The target is RBAM_010030, a UPF0342 family protein from Bacillus velezensis. Its binding site is mostly helical, with hydrophobic side chains set among glutamines and glutamates. The binder is a nanobody. Structures and effects on binding all came from computer predictions, and none was measured.

Target sequence: MAVHFYDAAYDLEKALRNSDEYSRLRGLYDQVNADESAKRMFDNFRNVQLQLQQKQMSGEEITQEEVEQAQKTVALVQQHELISQLMEAEQRMSMLIGELNKIIMKPLEELYGSQQ

Starting nanobody: EVQLVESGGGVVQPGGSLRLSCAASGFLLLVIPMYWYRQAAGIERELIAYIQLTGKDDYVDSVKGRFTISRDNSENTMYLQMNSLRAEDTGLYYCARDFYVIFAIQGFMGGFDHWGQGTLVTVSS

The predicted pose of the binder on its target:
């Protein structure tokens, strides 16, 4: 029933909030945002990522200047210990969300992916 | 258009080596987490290696010490060096990018959004 469906979704939300993966991500995010220099560096890197993603979606060409900017920004964040840990935690969270999405999508994959 | 093109697969004997390439176009792989998967016949794709934005790499236990992931940002290409190959390494090898990290600010969509066509690795005597 639709009510049971939303109850399960909120249980999943609670489980995610209480997970080790989320606790680590939140702690590192708070530490980066509490450090003015780290926050500025991380926000700049995120903006570079978003700008490139928006150009990809619009079909615009990525310029050599944008490539060089991305290279410099990546080098800075790679050398920053706190930002590096935050990015590792983000990637672990992304992998977790991907696995959950795979579970959620399984009935539709079975319905449409079975062609024999 | 976003494309991932795997190459470098082939037939090798046990104990041999191969170097797979994943050429990316339409985006910069240096700003997106990248993964290698493989799929043996009749089995779901399995993660085998990935490289983080930090440059750190990680591997599943069955390939640790034998496989090395790397990238060349100037060629927008990721590599998988496979040494000491075994029959169980036979399969179709895919690269994938992580869609989710970029959308963490814009909302969650989950999972990988682009895969290559795969490159076949056959390890046989």
């Amino acid at each position: 029933m639709a009510v049971h469906f939303y109850d399960a979704a909120y249980d999943l939300e609670k489980a995610l909030r209480n997970s080790d993966e989320y606790s680590r991500l939140r702690g590192l995010y708070d530490q980066v945002n509490a450090d003015e220099s780290a926050k500025r560096m991380f926000d700049n890197f995120r903006n570079v990522q978003l700008q490139l993603q928006q150009k990809q979606m619009s079909g615009e060409e990525i310029t050599q200047e944008e490539v060089e900017q991305a290279q410099k920004t990546v080098a800075l964040v790679q050398q920053h210990e706190l930002i590096s840990q935050l990015m590792e935690a983000e990637q672990r969270m992304s992998m977790l969300i991907g696995e959950l999405n795979k579970i959620i999508m399984k009935p539709l994959e079975e319905l449409y992916g079975s062609q024999q | 258009e976003v494309q991932l093109v795997e190459s470098g697969g082939g037939v090798v004997q046990p104990g041999g080596s191969l170097r797979l390439s994943c050429a990316a176009s339409g985006f910069l792989l240096l700003v997106i987490p990248m993964y290698w998967y493989r799929q043996a016949a009749g089995i779901e794709r399995e993660l085998i290696a990935y490289i983080q934005l930090t440059g750190k790499d990680d591997y599943v236990d069955s390939v640790k010490g034998r496989f090395t992931i790397s990238r060349d940002n100037s060629e927008n290409t990721m590599y998988l060096q496979m040494n000491s190959l075994r029959a169980e390494d036979t399969g179709l090898y895919y690269c994938a990018r992580d869609f989710y990290v970029i959308f963490a600010i814009q909302g969650f969509m989950g999972g990988f959004d682009h895969w290559g066509q795969g490159t076949l690795v056959t390890v046989s005597s």

Numbering is sequential along each chain, without an antibody scheme. At the start, the binder's CDR1 loop laid Leu28, Leu30 and Val31 against a patch that included target Leu52, Val67 and Val74. CDR2 lay near target Met87, Glu88 and Gln91, while CDR3 made hydrogen bonds to target Gln56 and Ser94.

## Mutant 1: Leu30

Swapping leucine 30 to phenylalanine was expected to leave binding about as it was. The pose shifted, but the ring touched the same target residues as this CDR1 leucine had: Ala70, Gln71 and Val74. The extra bulk found no new partner, and leucine stayed.

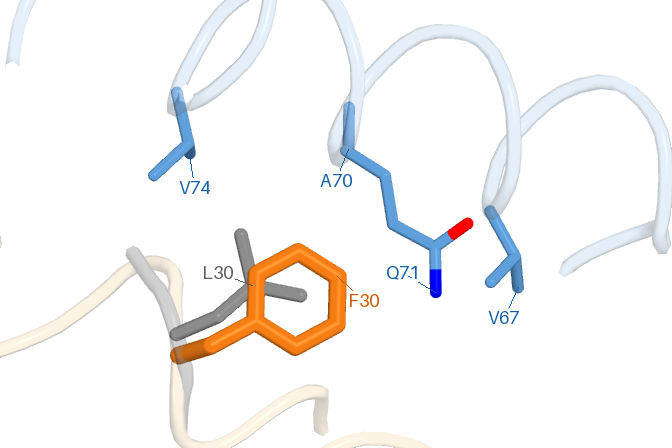
Leucine 30 (gray) to phenylalanine (orange), with target Val67, Ala70, Gln71 and Val74 in blue. The close-ups each come from a single predicted structure, whose polar contacts are dashed; the description keeps to bonds found in a majority of the models.

## Mutant 2: Asp98

With aspartate 98 changed to threonine, the nanobody was predicted to bind about as strongly. Both versions of this CDR3 residue hydrogen-bonded to target Ser94, despite a shift in pose, suggesting that the bond needed no negative charge. The swap was not kept.

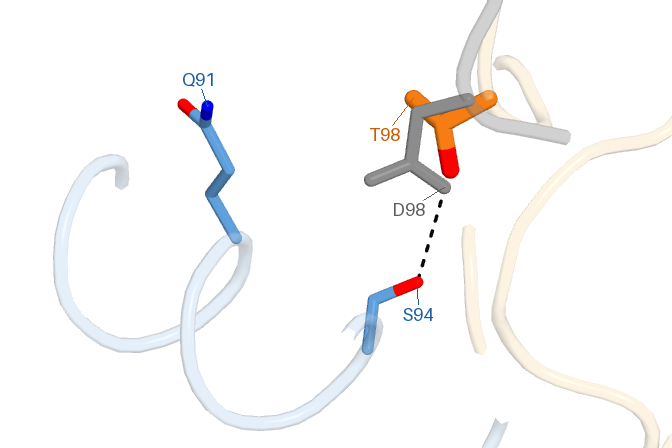
Aspartate 98 to threonine, beside target Gln91 and Ser94.

## Mutant 3: Val31 and Leu53

Changing valine 31 to leucine and leucine 53 to valine improved the computed affinity over the starting design. In CDR1, Leu31 kept the backbone hydrogen bond to target Gln49 and the contact with target Leu52, and also reached target Ala70. In CDR2, Val53 retained the target's Phe45 and Gln78 as partners and added its Val74 and Met87.

Both side chains may have fitted this hydrophobic surface better, though neither was tested alone. The pair was carried forward.

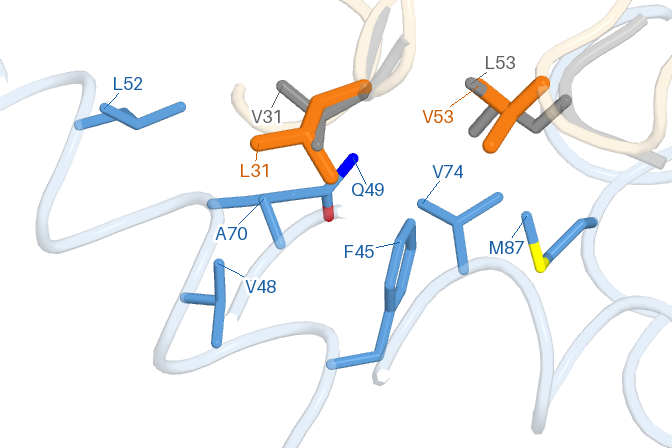
Valine 31 to leucine and leucine 53 to valine, among target Phe45, Gln49, Leu52, Ala70, Val74 and Met87.

## Mutant 4: Ile102

Trimming isoleucine 102 to alanine was expected to make little difference to binding. This CDR3 isoleucine had no lasting contact with the target, whereas alanine made a backbone hydrogen bond to target Gln53. Losses elsewhere, including binder Val53's bond to target Gln78, may have offset the gain. Isoleucine stayed.

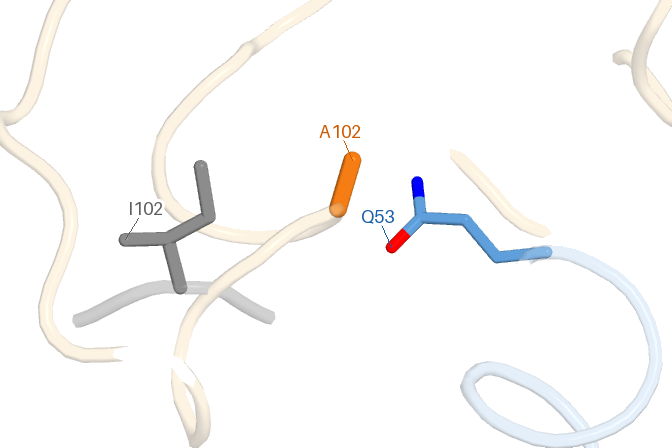
Isoleucine 102 to alanine near target Gln53, with the old binder overlaid on the new pose.

## Mutant 5: Phe103

With phenylalanine 103 swapped to glycine, the nanobody was predicted to bind more strongly. The ring had rested on target Met93, while glycine hydrogen-bonded through its backbone to target Glu90. Nearby, binder Tyr100 gained a backbone bond to target Gln49 and packing against target Met87.

Glycine allows backbone shapes that other residues resist, which may have let CDR3 settle differently against the helices. This became the best design so far.

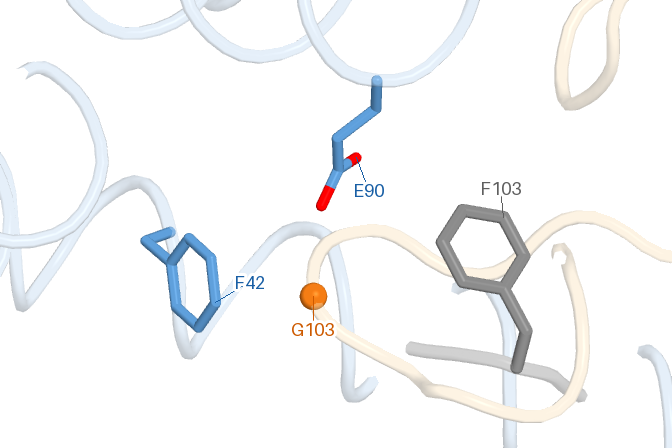
Phenylalanine 103 to glycine near target Phe42 and Glu90, with the old binder overlaid on the new pose.

## Mutant 6: Asp58

The aspartate 58 to tyrosine mutant's modelled affinity fell slightly below that of the best design so far. Neither residue at this CDR2 position touched the target consistently, so direct contacts do not explain the dip. Aspartate remained.

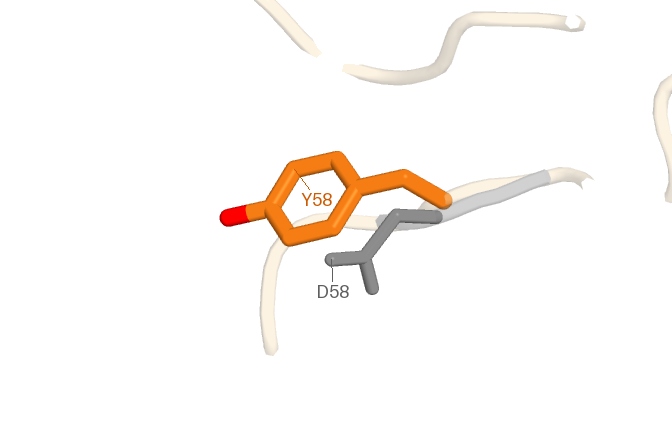
Aspartate 58 to tyrosine, with no target residue close enough to draw.

## Mutant 7: Ile102

Swapping isoleucine 102 to alanine, now next to Gly103, was expected to leave binding roughly unchanged. By this stage the isoleucine nestled among the target's Phe42, Phe45, Arg46, Leu86 and Met87, with a backbone hydrogen bond to its Gln49.

Alanine no longer reached target Leu86 or Met87, but it kept that bond and added another to target Arg46. Backbone placement may have mattered more here than side-chain size. Isoleucine was retained.

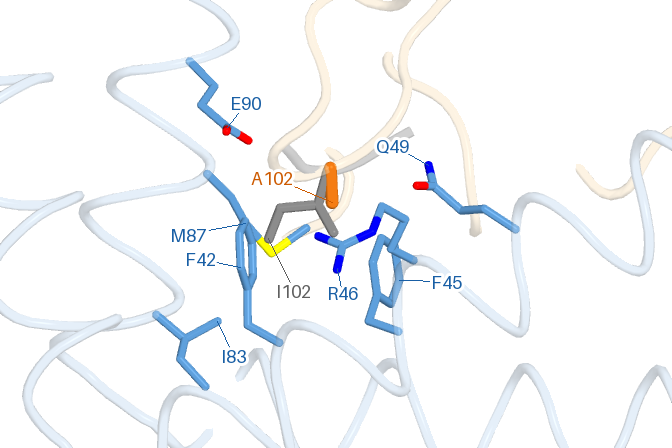
Isoleucine 102 to alanine, among target Phe42, Phe45, Arg46, Gln49 and Met87.

## Mutant 8: Tyr100

With tyrosine 100 changed to arginine, the nanobody was predicted to bind less strongly. The CDR3 tyrosine had pressed against the target's Met87 and Glu90, hydrogen-bonded to the latter, and made a backbone bond to target Gln49. Arginine bonded to target Ser94 instead. A positive charge might look attractive near a glutamate, but no salt bridge appeared, and the swap was dropped.

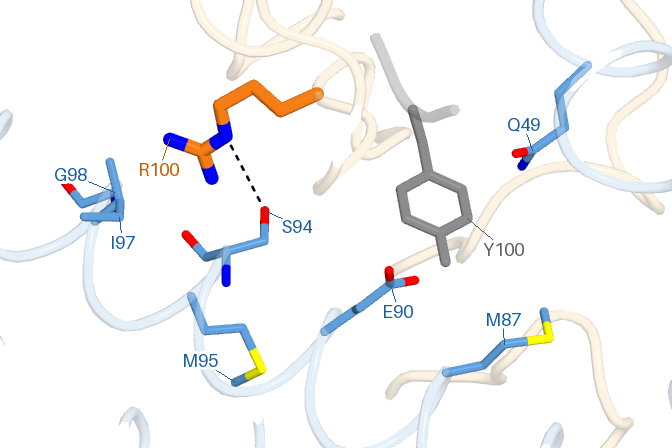
Tyrosine 100 to arginine, with target Gln49, Met87, Glu90 and Ser94.

## Mutant 9: Gln52 and Val101

Changing glutamine 52 to phenylalanine and valine 101 to serine sent the computed affinity far below that of the best design so far. In CDR2, the glutamine had hydrogen-bonded to target Gln91 and the backbone of target Met87. Phenylalanine, which has no polar side-chain group, simply lay against target Glu88, Gln91 and Arg92.

In CDR3, the valine had contacted target Arg46, Gln49 and Leu50, while serine only grazed target Ser94. Either loss could have mattered, and neither swap was kept.

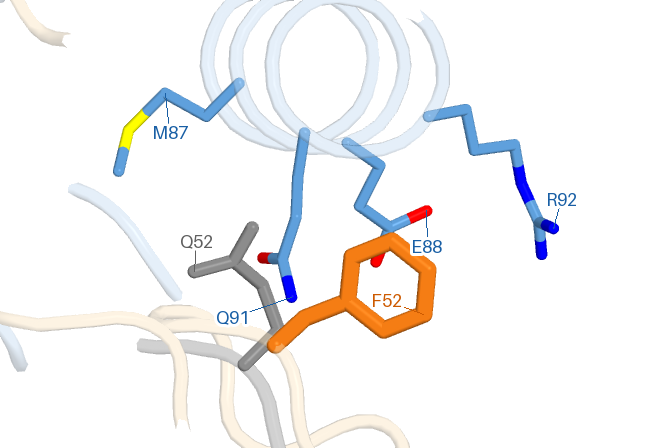
Glutamine 52 to phenylalanine, beside target Met87, Glu88, Gln91 and Arg92.

## Mutant 10: Arg97

Swapping arginine 97 to serine was expected to weaken binding greatly. From the base of CDR3, arginine had hydrogen-bonded to target Gln56, and serine was probably too short to reach. Binder Phe99 also lost contact with target Gln53, and binder Tyr35 lost its bond to target Gln91, hinting that the arginine helped organize the wider interface. It stayed.

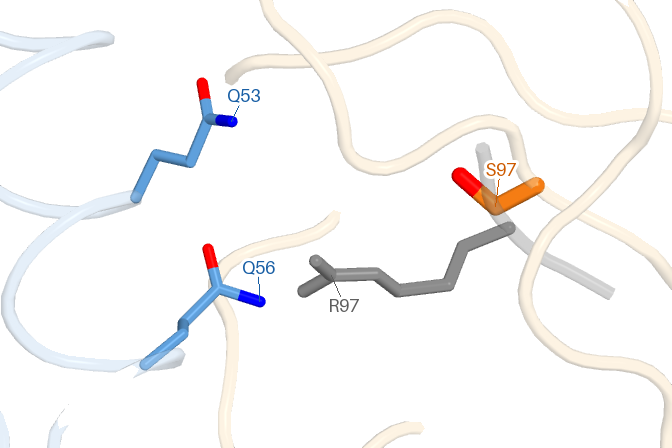
Arginine 97 to serine, near target Gln53 and Gln56.

## Mutant 11: Val53 and Lys56

With valine 53 changed to phenylalanine and lysine 56 to valine, the nanobody was predicted to bind less strongly. Binder Phe53 kept the target's Met87 and Gln78 as partners but traded its Val74 for Phe45. Binder Val56 hardly reached target Glu88, where the lysine had rested. Too much bulk at one CDR2 position or too little reach at the other could explain the result. Both swaps were discarded.

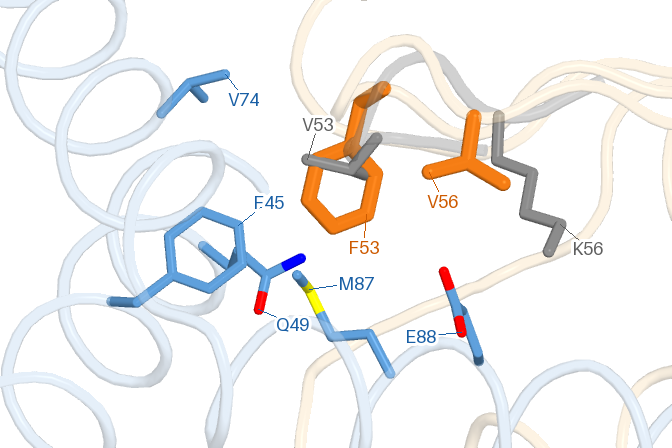
Valine 53 to phenylalanine and lysine 56 to valine, with target Phe45, Val74, Met87 and Glu88.

## Mutant 12: Lys56

In silico, the lysine 56 to histidine mutant's affinity edged slightly above that of the best design so far. Histidine leaned on target Glu88 as lysine had, and nearby binder Thr54 gained a hydrogen bond to the same glutamate. The small benefit may therefore have come through a neighbour. His56 was carried forward.

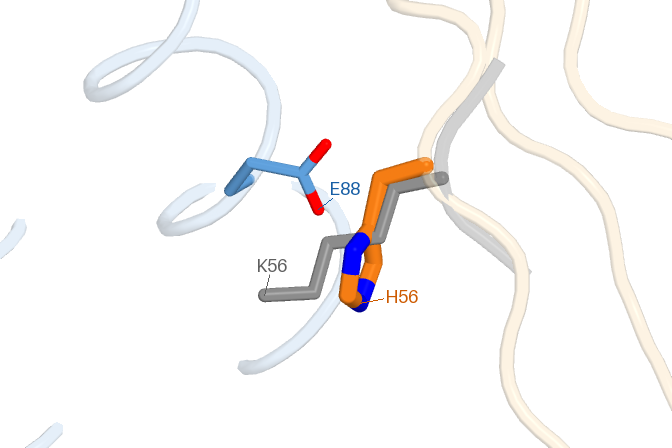
Lysine 56 to histidine, beside target Glu88.

## Mutant 13: Gln52 and Ile102

Swapping glutamine 52 to threonine and isoleucine 102 to proline was expected to weaken binding. Threonine touched target Gln91 but made neither of the glutamine's hydrogen bonds. Proline stayed against the target's Phe42, Phe45 and Arg46, while losing its Leu86 and Met87 and the backbone bond to its Gln49.

Proline has no backbone NH to donate, which may explain that missing bond. The two effects cannot be separated, and the pair was dropped.

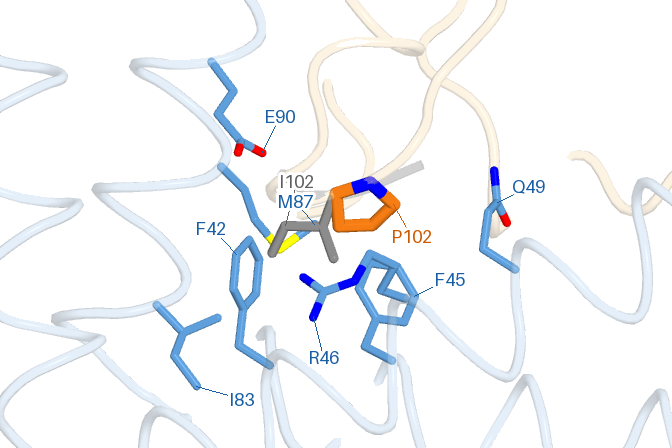
Isoleucine 102 to proline, among target Phe42, Phe45, Arg46, Gln49 and Met87.

## Mutant 14: Tyr100

With tyrosine 100 swapped to histidine, the nanobody was predicted to bind much less strongly. Like arginine before it, histidine hydrogen-bonded to target Ser94 and gave up target Gln49, Met87 and Glu90. A smaller polar ring apparently could not reproduce tyrosine's combination of packing and hydrogen bonding, so tyrosine stayed.

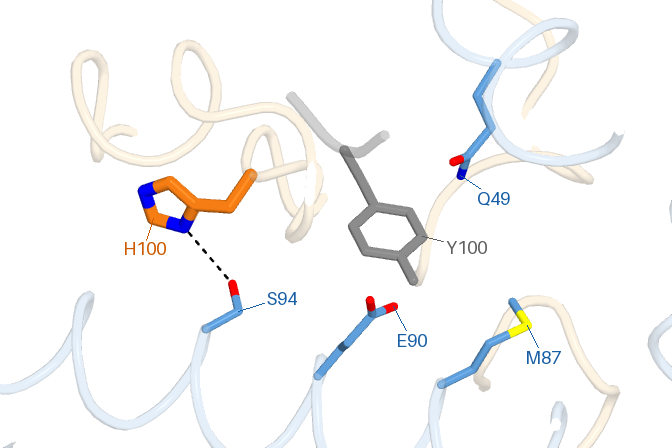
Tyrosine 100 to histidine, with target Gln49, Met87, Glu90 and Ser94.

## Mutant 15: Leu30

Changing leucine 30 to phenylalanine, this time in the best design so far, lowered the modelled affinity. Both residues again touched target Ala70, Gln71 and Val74. However, binder Leu31 lost target Ala70, and binder Tyr100 lost its backbone bond to target Gln49.

Neither contact existed in the starting design, which may be why the ring had been tolerated there. Leucine was retained.

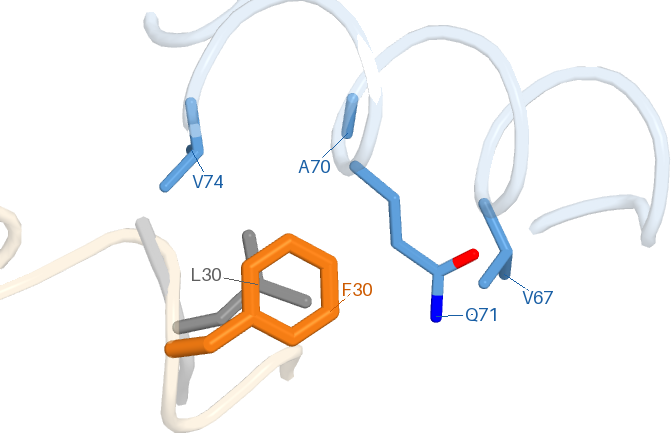
Leucine 30 to phenylalanine, against target Val67, Ala70, Gln71 and Val74.

## Mutant 16: Thr54

Swapping threonine 54 to asparagine was expected to leave binding about the same. Asparagine preserved this CDR2 position's packing against target Ser84 and Met87 and its hydrogen bond to target Glu88. It also touched target Gln78 and bonded to the backbone of target Ser84, while binder Tyr100 lost target Met87. The added contacts brought no clear predicted gain, and threonine stayed.

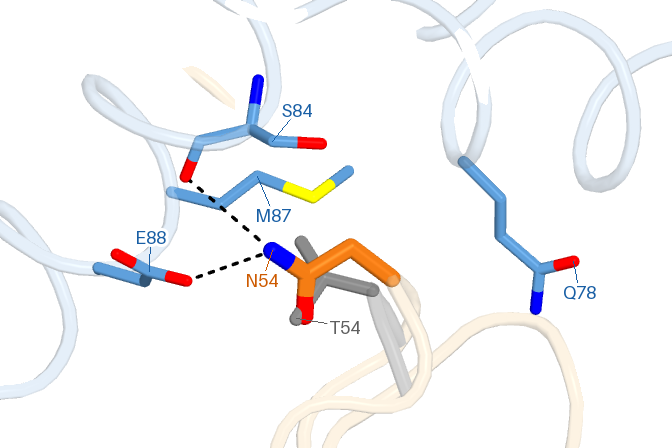
Threonine 54 to asparagine, with target Gln78, Ser84, Met87 and Glu88.

## Mutant 17: Ile102

With isoleucine 102 changed to arginine, the nanobody was predicted to bind far less strongly. Arginine formed a salt bridge with target Glu90 and touched target Tyr29, Phe42 and Arg46. But it lost the packing against target Phe45, Leu86 and Met87, along with the backbone bonds to target Arg46 and Gln49. A long, charged side chain probably could not sit in this largely hydrophobic pocket, and the swap was rejected.

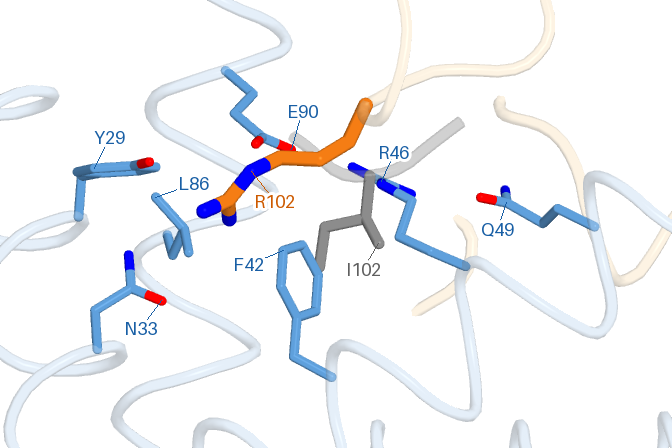
Isoleucine 102 to arginine, with target Tyr29, Phe42, Arg46, Gln49, Leu86 and Glu90.

## Mutant 18: Gln52

The glutamine 52 to asparagine mutant's computed affinity declined relative to the best design so far. The hydrogen bonds to target Gln91 and the backbone of target Met87 disappeared, leaving only faint contact with target Glu88 and Gln91. Asparagine carries the same amide on a chain one carbon shorter, so reach was the likely problem. Glutamine stayed.

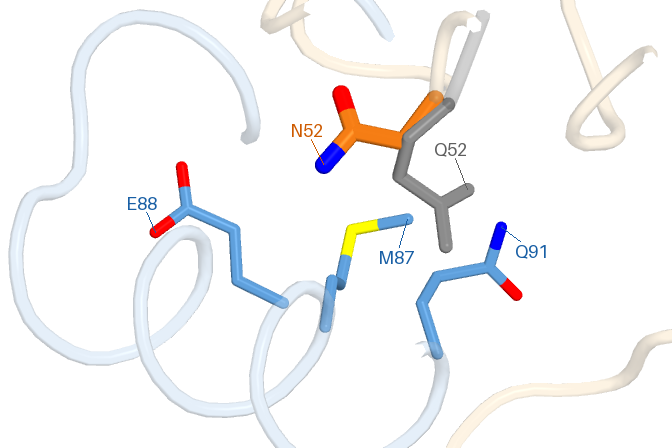
Glutamine 52 to asparagine, beside target Met87, Glu88 and Gln91.

## What this target wants from a binder

The best design overall was mutant 12, which combined Leu31, Val53, His56 and Gly103. It was predicted to bind far better than the starting nanobody, and its interface was modelled with confidence.

Final nanobody: EVQLVESGGGVVQPGGSLRLSCAASGFLLLLIPMYWYRQAAGIERELIAYIQVTGHDDYVDSVKGRFTISRDNSENTMYLQMNSLRAEDTGLYYCARDFYVIGAIQGFMGGFDHWGQGTLVTVSS

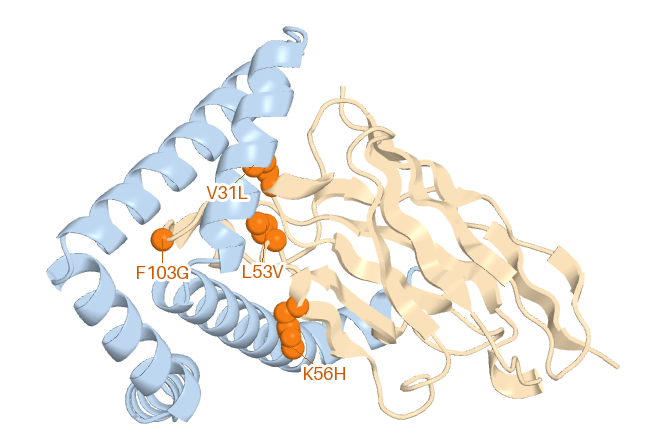
The whole final complex, with the target in pale blue, the binder in pale orange and the side chains that differ from the start as orange spheres.

In CDR1, the predictions favor aliphatic side chains, with leucines at 28, 30 and 31 covering the target's hydrophobic patch. In CDR2, they favor a glutamine at 52, long enough to bond to target Met87 and Gln91, and a compact valine at 53, whose benefit was seen only together with binder Leu31. Facing target Glu88, threonine or asparagine suits position 54, and histidine has a slight edge at 56.

In CDR3, they favor arginine at 97 to reach target Gln56, tyrosine at 100 against target Met87 and Glu90, and glycine at 103. Binder Val101 adds packing, while either isoleucine or alanine at 102 lets the backbone bond to target Arg46 and Gln49.

The predictions argue against shortening binder residues 52 or 97, placing phenylalanine at 30 in the refined interface, using histidine at 100, or putting arginine at 100 or 102. At this site, a close hydrophobic fit with well-placed backbone hydrogen bonds appears to be worth more than a new salt bridge.